Interviewer: What is the target?

Designer: A bacterial protein with a SiaC family regulatory phosphoprotein domain. The site is mostly helical, mixing hydrophobic and charged side chains. All structures and binding effects here are computed, not measured.

Interviewer: The target sequence is: MEKLYIKPTKSTPEINFDPEKRKLSIRGESYPENSFEFYNPIFKWLEDFFNEISDEEVIFEFEISYLNTSSTKSIMFILDILEEAYEENKKIKINWYYDEDNEFSYEIAENFMEDLNIPFEMIKK

The starting nanobody, our first template, is: QVQLQESGGGLVAAGGSLRLSCAASGNIDRFFILGWYRQAPGKERELVASIRTRRKRKYADSVKGRFTISRDNAKNTVYLAMASLKPEDTAVYYCAAVDMDSDYDDVFEFEPFDYWGQGTQVTVSS

Here is the predicted structure of the unmutated complex.
């Protein structure tokens, strides 16, 4: 499976998915005009990735400072892919990195965490 | 332009089963939430079941254990399987959807549905 790297822009985050290390990260801000267009290839990559792995641990890292409404929905779609894989006994851990001064990032992570059974750790930067 | 079209309604005896289908124009992967509402005569429209993205299902208490929502992405279709039907399930059933790109204030608390079907009648005789 090939690595997925998407360079950050002013309105879209960095995507850095390393399938060999099983370290996946999303970093930055997200408010593209068309969230589905940006995120749909990411959804498909993740589906293929979890279909290929077996019992190796996957670390998913978020370092998000802002999400508009449509990006929030897209992140929830990603989290549903992860939770589905977790329910199939894949080993997944989520690390959410936040700045103490960023109330948005902290609050949205808490909302996401409430819906998940995946081990979810909030990490102050 | 998204269109939602329900089918599969009809008359069924109490204790029976029925499966509603909702065909979407275009790719249903673009919908954040797909759901079923119903409205009985003289009553408010109420949520029956919804499925968020791929797996998070929500059901009205009155239908838990009897109804199952599912989606078939290859057919661009969402289903409501209804079992152990009761006369109080008699209503017009509506398919509804929330777009991934729709804009509203609070994605966690309020889910205004962007698209609605025309409805299909389900009548459960005693």
């Amino acid at each position: 499976m090939e690595k997925l790297y998407i360079k950050p822009t002013k309105s879209t985050p960095e995507i850095n998915f390393d399938p060999e290390k099983r370290k996946l990260s999303i970093r930055g801000e997200s408010y593209p005009e068309n969230s589905f267009e940006f995120y749909n290839p990411i959804f498909k990559w993740l589906e293929d990735f979890f279909n290929e792995i077996s019992d190796e641990e996957v670390i998913f890292e978020f370092e998000i400072s802002y999400l508009n409404t449509s990006s929030t929905k897209s992140i929830m779609f990603i989290l549903d892919i992860l939770e589905e894989a977790y329910e199939e006994n894949k080993k997944i851990k989520i690390n959410w990195y936040y700045d103490e001064d960023n109330e948005f990032s902290y609050e949205i992570a808490e909302n996401f965490m409430e819906d998940l059974n995946i081990p979810f750790e909030m990490i102050k930067k | 332009q998204v269109q939602l079209q329900e089918s599969g309604g009809g008359l069924v005896a109490a204790g029976g089963s029925l499966r509603l289908s909702c065909a979407a124009s275009g790719n249903i992967d673009r919908f954040f939430i797909l759901g079923w509402y119903r409205q009985a005569p003289g009553k408010e429209r109420e949520l029956v079941a919804s499925i968020r993205t791929r797996r998070k299902r929500k059901y009205a208490d009155s239908v838990k254990g009897r109804f199952t929502i599912s989606r078939d992405n290859a057919k661009n279709t969402v289903y409501l399987a209804m079992a152990s039907l009761k006369p109080e399930d008699t209503a017009v059933y509506y398919c509804a959807a929330v777009d991934m790109d729709s804009d509203y204030d609070d994605v966690f608390e309020f889910e205004p549905f962007d698209y609605w079907g025309q409805g299909t009648q389900v009548t459960v005789s005693s």

Numbering runs sequentially along each chain. What does binder mutant V98P+D101G do?

Designer: In CDR3, V98 grazes target K73, and D101 hydrogen-bonds to the backbone of target S35 and F36. Predicted binding is far weaker. No reliable pose emerges; proline or glycine may disturb the loop's shape.

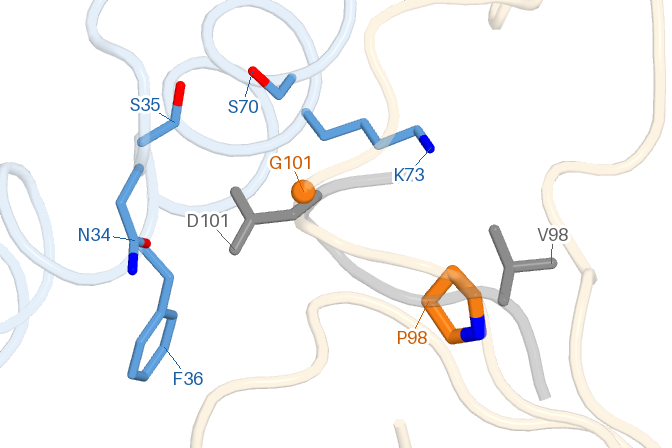
D101G and V98P near target S35, F36 and K73, with old side chains gray, new ones orange and target residues blue. Each close-up shows one of several predicted models, with close polar atoms joined by dashes; a bond that most other predictions lack is treated as absent in the text.

Interviewer: And F32D+D101Y?

Designer: Besides changing D101, this replaces CDR1's F32, which rests against target K73 and M76. The modelled interaction gets far weaker. The pose is uncertain, but a charge beside methionine could be costly.

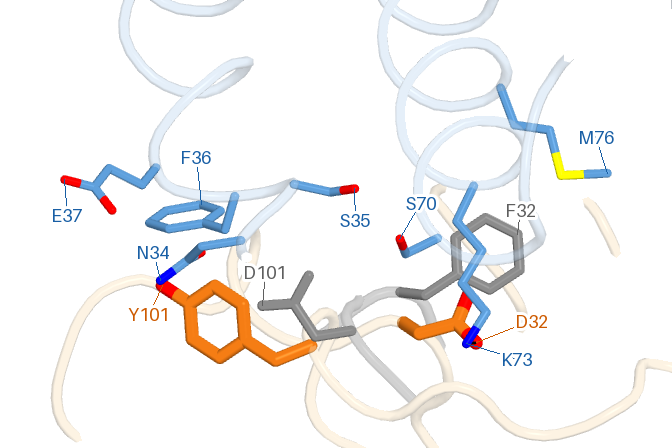
D101Y and F32D near target S35, F36, K73 and M76.

Interviewer: What about D29E+T53G?

Designer: D29 in CDR1 brushes target F36 and F77; T53 in CDR2 contacts F77 and hydrogen-bonds to D80. Predicted binding is stronger, making this the template. G53 makes little contact, while the longer E29 meets F36 and forms a salt bridge with target K44, so reach may help.

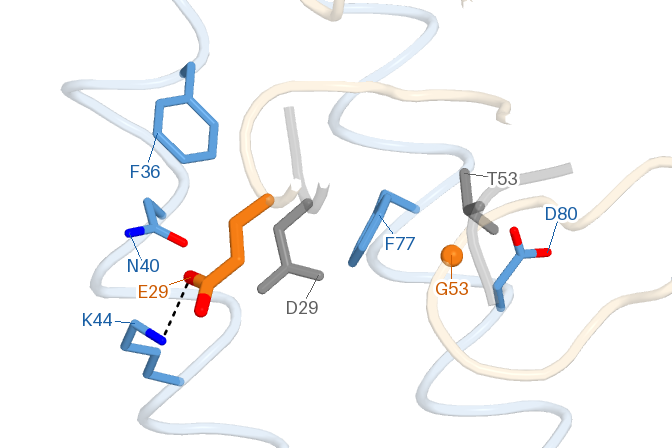
D29E and T53G near target F36, K44, F77 and D80.

Interviewer: E29Y+G53E+S102N?

Designer: E29 holds that bridge, G53 skims target F77 and D80, and S102 bonds to target K73 through backbone and side chain. The modelled interaction gets weaker. Y29 gains packing but loses the bridge, N102 loses the backbone bond, and E53 approaches target E47 and E84, probably causing repulsion.

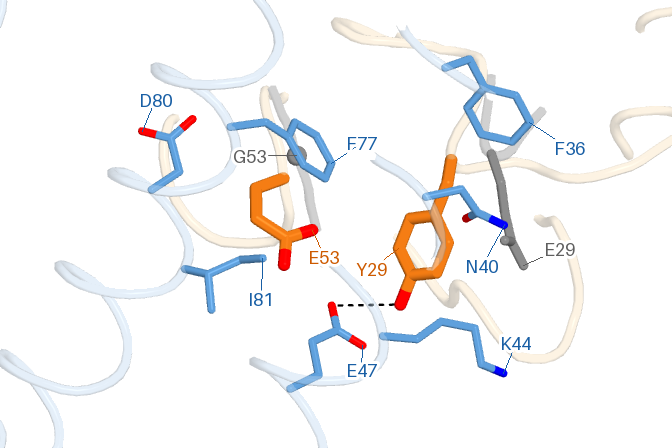
E29Y and G53E near target K44, E47 and F77.

Interviewer: How does R55I+V98P+F108M fare?

Designer: R55 pairs with target E84 and E88, V98 is peripheral, and F108 nestles among target T72, M76, I108, N111 and F112. Predicted binding is much weaker, with no dependable pose. Proline again is a suspect, though not isolated.

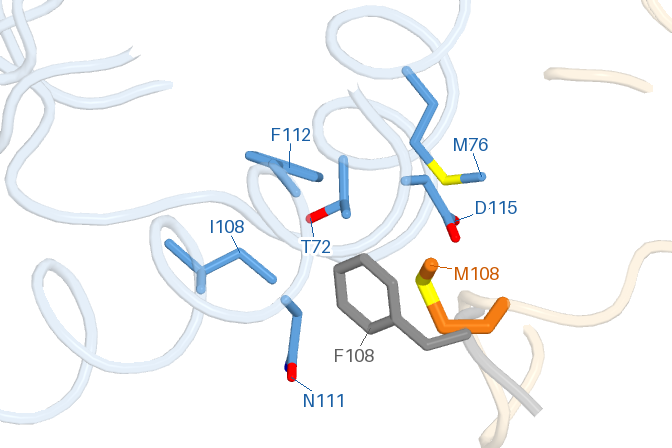
F108M near target M76, I108 and F112.

Interviewer: R30F+F32I?

Designer: R30 lies against target F36, and F32 against K73 and M76. The modelled interaction gets far weaker. Placement is uncertain; branched isoleucine may substitute poorly for the flat ring.

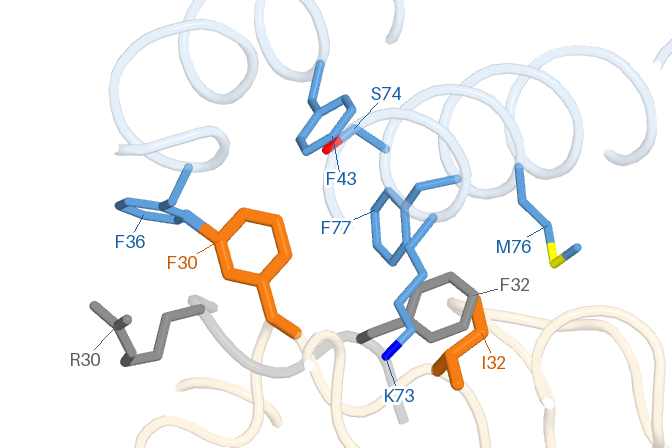
F32I and R30F near target F36, K73 and M76.

Interviewer: Suppose it is R30F+S102H.

Designer: R30 touches target F36, and S102 bonds to K73. Here predicted binding is weaker. F30 keeps its contact, but H102 retains only the backbone bond, suggesting serine's small hydroxyl is useful.

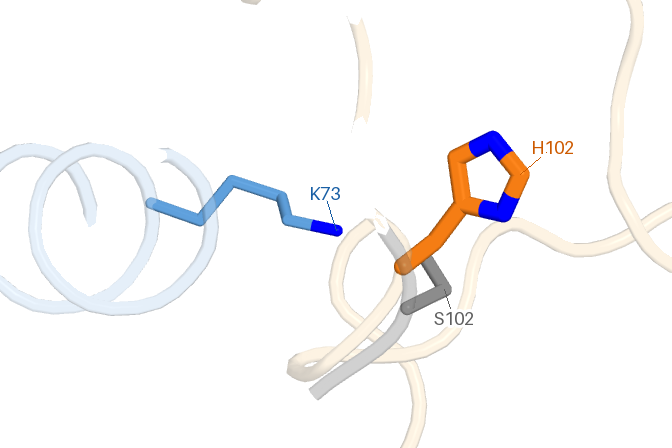
S102H beside target K73.

Interviewer: R30S+R54Y+R55A+M100W?

Designer: The arginines engage target F36, E47, and E84 with E88, respectively; M100 sits among target F36, F43, K73 and F77. The modelled interaction gets much weaker. W100 keeps those neighbours and Y54 hydrogen-bonds to E47, but S30 nearly loses F36. The salt bridges at 54 and 55 vanish, which may contribute.

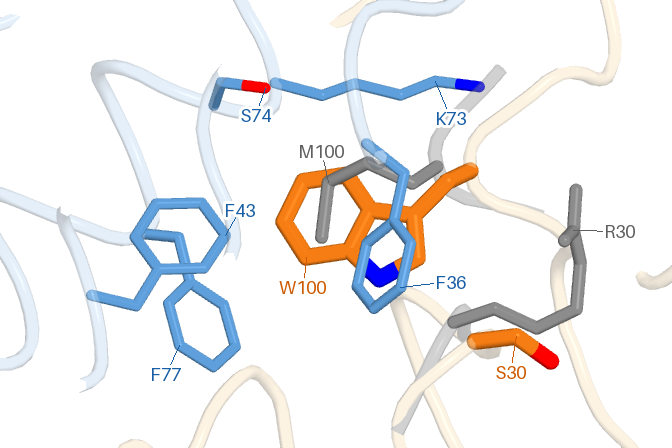
M100W and R30S near target F36, F43, K73 and F77.

Interviewer: What happens with D101T+F108A?

Designer: D101 contacts target N34 and bonds to S35's backbone; F108 fills the hydrophobic patch around target M76. Predicted binding is weaker. T101 only grazes the target and A108 has no lasting contact, so either loss could matter.

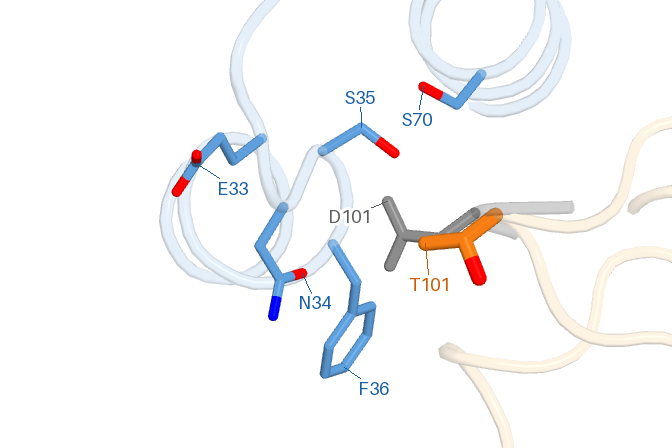
D101T near target N34, S35 and S70.

Interviewer: E29I+R30N+D103G?

Designer: E29 pairs with target K44, R30 meets F36, and D103 hydrogen-bonds to T69. The modelled interaction gets weaker. N30 still reaches F36, but I29 trades the bridge for F77 contact and G103 loses its bond. Those polar losses may outweigh the packing.

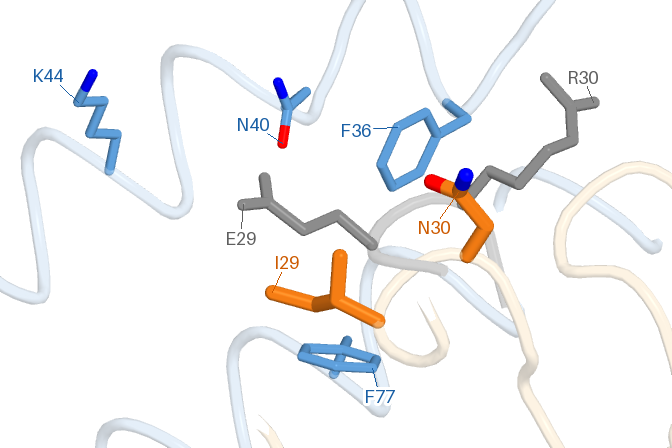
E29I and R30N near target F36, K44 and F77.

Interviewer: And R30G+R55I?

Designer: R30 leans on target F36, while R55 bridges to E84 and E88. Predicted binding comes out weaker. G30 scarcely reaches F36, and I55 touches E84 without complementing its charge, both plausible costs.

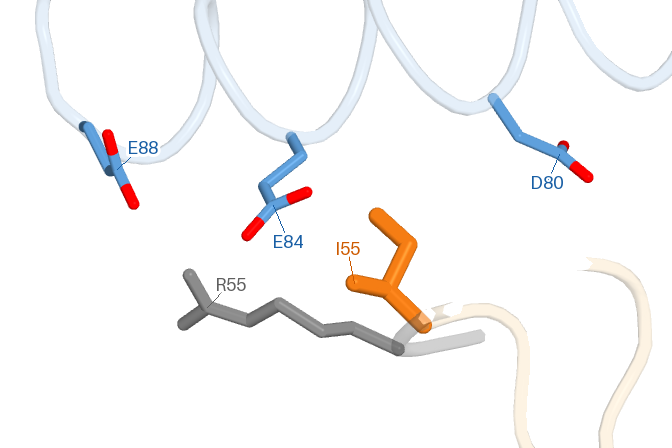
R55I near target D80, E84 and E88.

Interviewer: R30W+R52F+V98I+Y104Q?

Designer: R30 contacts target F36, R52 pairs with D80, V98 grazes K73, and Y104 touches K73 while its backbone bonds to T69. The modelled interaction gets far weaker. I98 stays peripheral and Q104 bonds to K73, but W30 shifts to F77. F52 meets M76 and F77, surrendering a salt bridge that may matter.

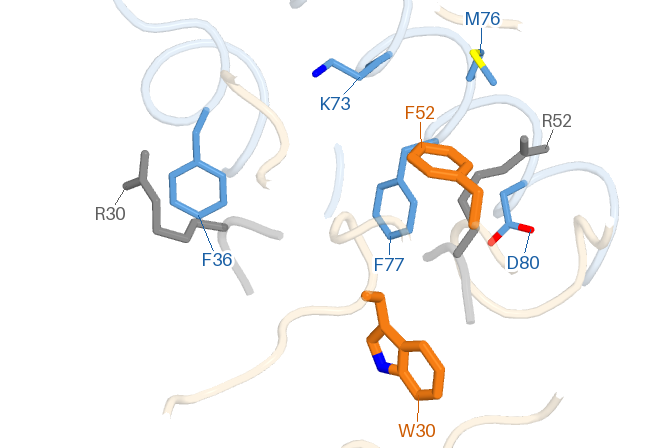
R52F and R30W near target F36, M76, F77 and D80.

Interviewer: What about R54L+D101N+D103E?

Designer: R54 pairs with target E47, D101 bonds to S35's backbone, and D103 to T69. Predicted binding is stronger, and this becomes the template. L54 lies against target F77, D80, I81 and E84. N101 bonds to N34 and the S35 and F36 backbone, while E103 reaches S70. Better hydrogen bonding may help, though no substitution is isolated.

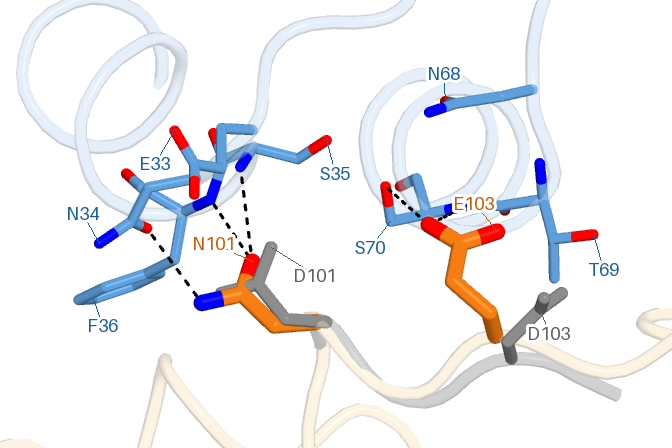
D101N and D103E near target N34, S35, F36 and S70.

Interviewer: G53T+L54R?

Designer: G53 hardly contacts the target, whereas L54 has that broad packing. The modelled interaction is essentially unchanged, so the template stays. T53 meets target F77 and D80 and bonds to E84, while R54 makes little contact. The substitutions may offset each other.

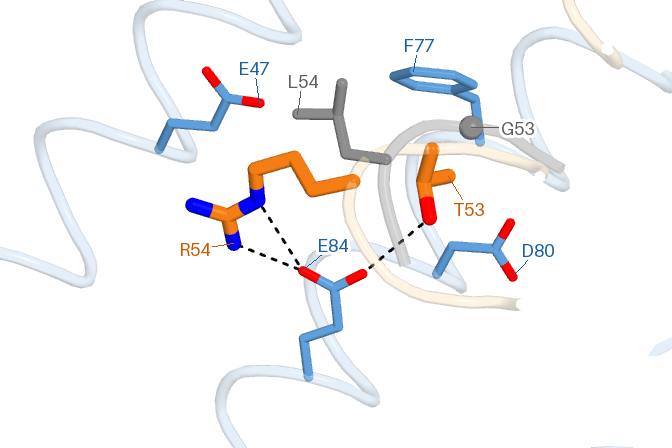
L54R and G53T near target E47, F77, D80 and E84, with the old binder laid onto the new pose.

Interviewer: E29M+F110G?

Designer: In this template, E29 touches target F77 and sits near like-charged E47; F110 has no persistent contact. Predicted binding is stronger, so both carry forward. M29 meets target F36, F43 and F77, perhaps relieving repulsion. G110 remains unengaged, but binder E111 gains a bridge to target K73.

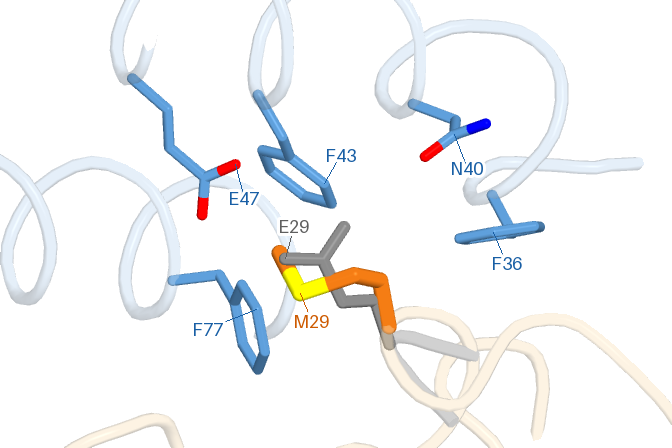
E29M near target F36, F43, E47 and F77.

Interviewer: M29E+Y104R+D105G+E111L?

Designer: M29 has those aromatic contacts, Y104 and D105 brush target T69, and E111 pairs with K73. The modelled interaction gets stronger, giving a new template. E29 regains target K44, L111 rests against K73, and R104 and G105 remain marginal. Binder R52 and R55 gain bridges to target D80 and E84. Position 29's value may depend on its surroundings; the contacts don't single out a cause.

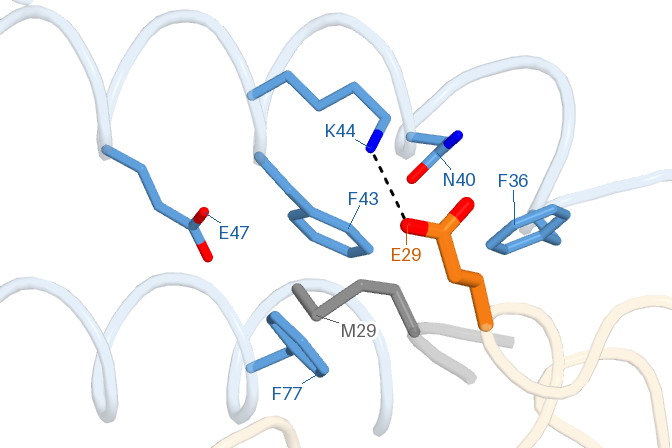
M29E near target F36, K44 and E47.

Interviewer: Which design is best overall?

Designer: That last mutant, with a confident modelled interface and far stronger predicted binding than the start. It carries D29E+T53G+R54L+D101N+D103E+Y104R+D105G+F110G+E111L.

Its sequence is: QVQLQESGGGLVAAGGSLRLSCAASGNIERFFILGWYRQAPGKERELVASIRGLRKRKYADSVKGRFTISRDNAKNTVYLAMASLKPEDTAVYYCAAVDMNSERGDVFEGLPFDYWGQGTQVTVSS

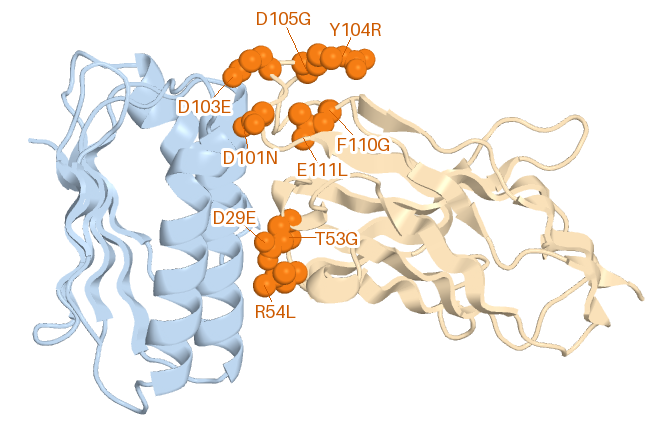
The final complex, target pale blue and binder pale orange, with side chains that differ from the start as orange spheres.

Interviewer: So what does this target want from a binder?

Designer: The predictions favor hydrophobic contact with polar anchors around it. Binder F32, V107 and F108 cover target M76, with F108 extending to I108 and F112, while M100 meets target F36, F43 and F77. Binder R30 lies on F36, and R52 and R55 complement the target's acidic D80 and E84.

Backbone groups at binder 99 and 102 hold target K73. Asparagine at 101 suits the target's N34 to F36 stretch, and glutamate at 103 suits N68 to S70. At 29, glutamate fits when it reaches target K44, with methionine an alternative.

The predictions disfavor proline at 98, acid at 53, and replacing F32, F108 or the arginines at 30, 52 and 55. Since substitutions always come in groups, these preferences remain inferences.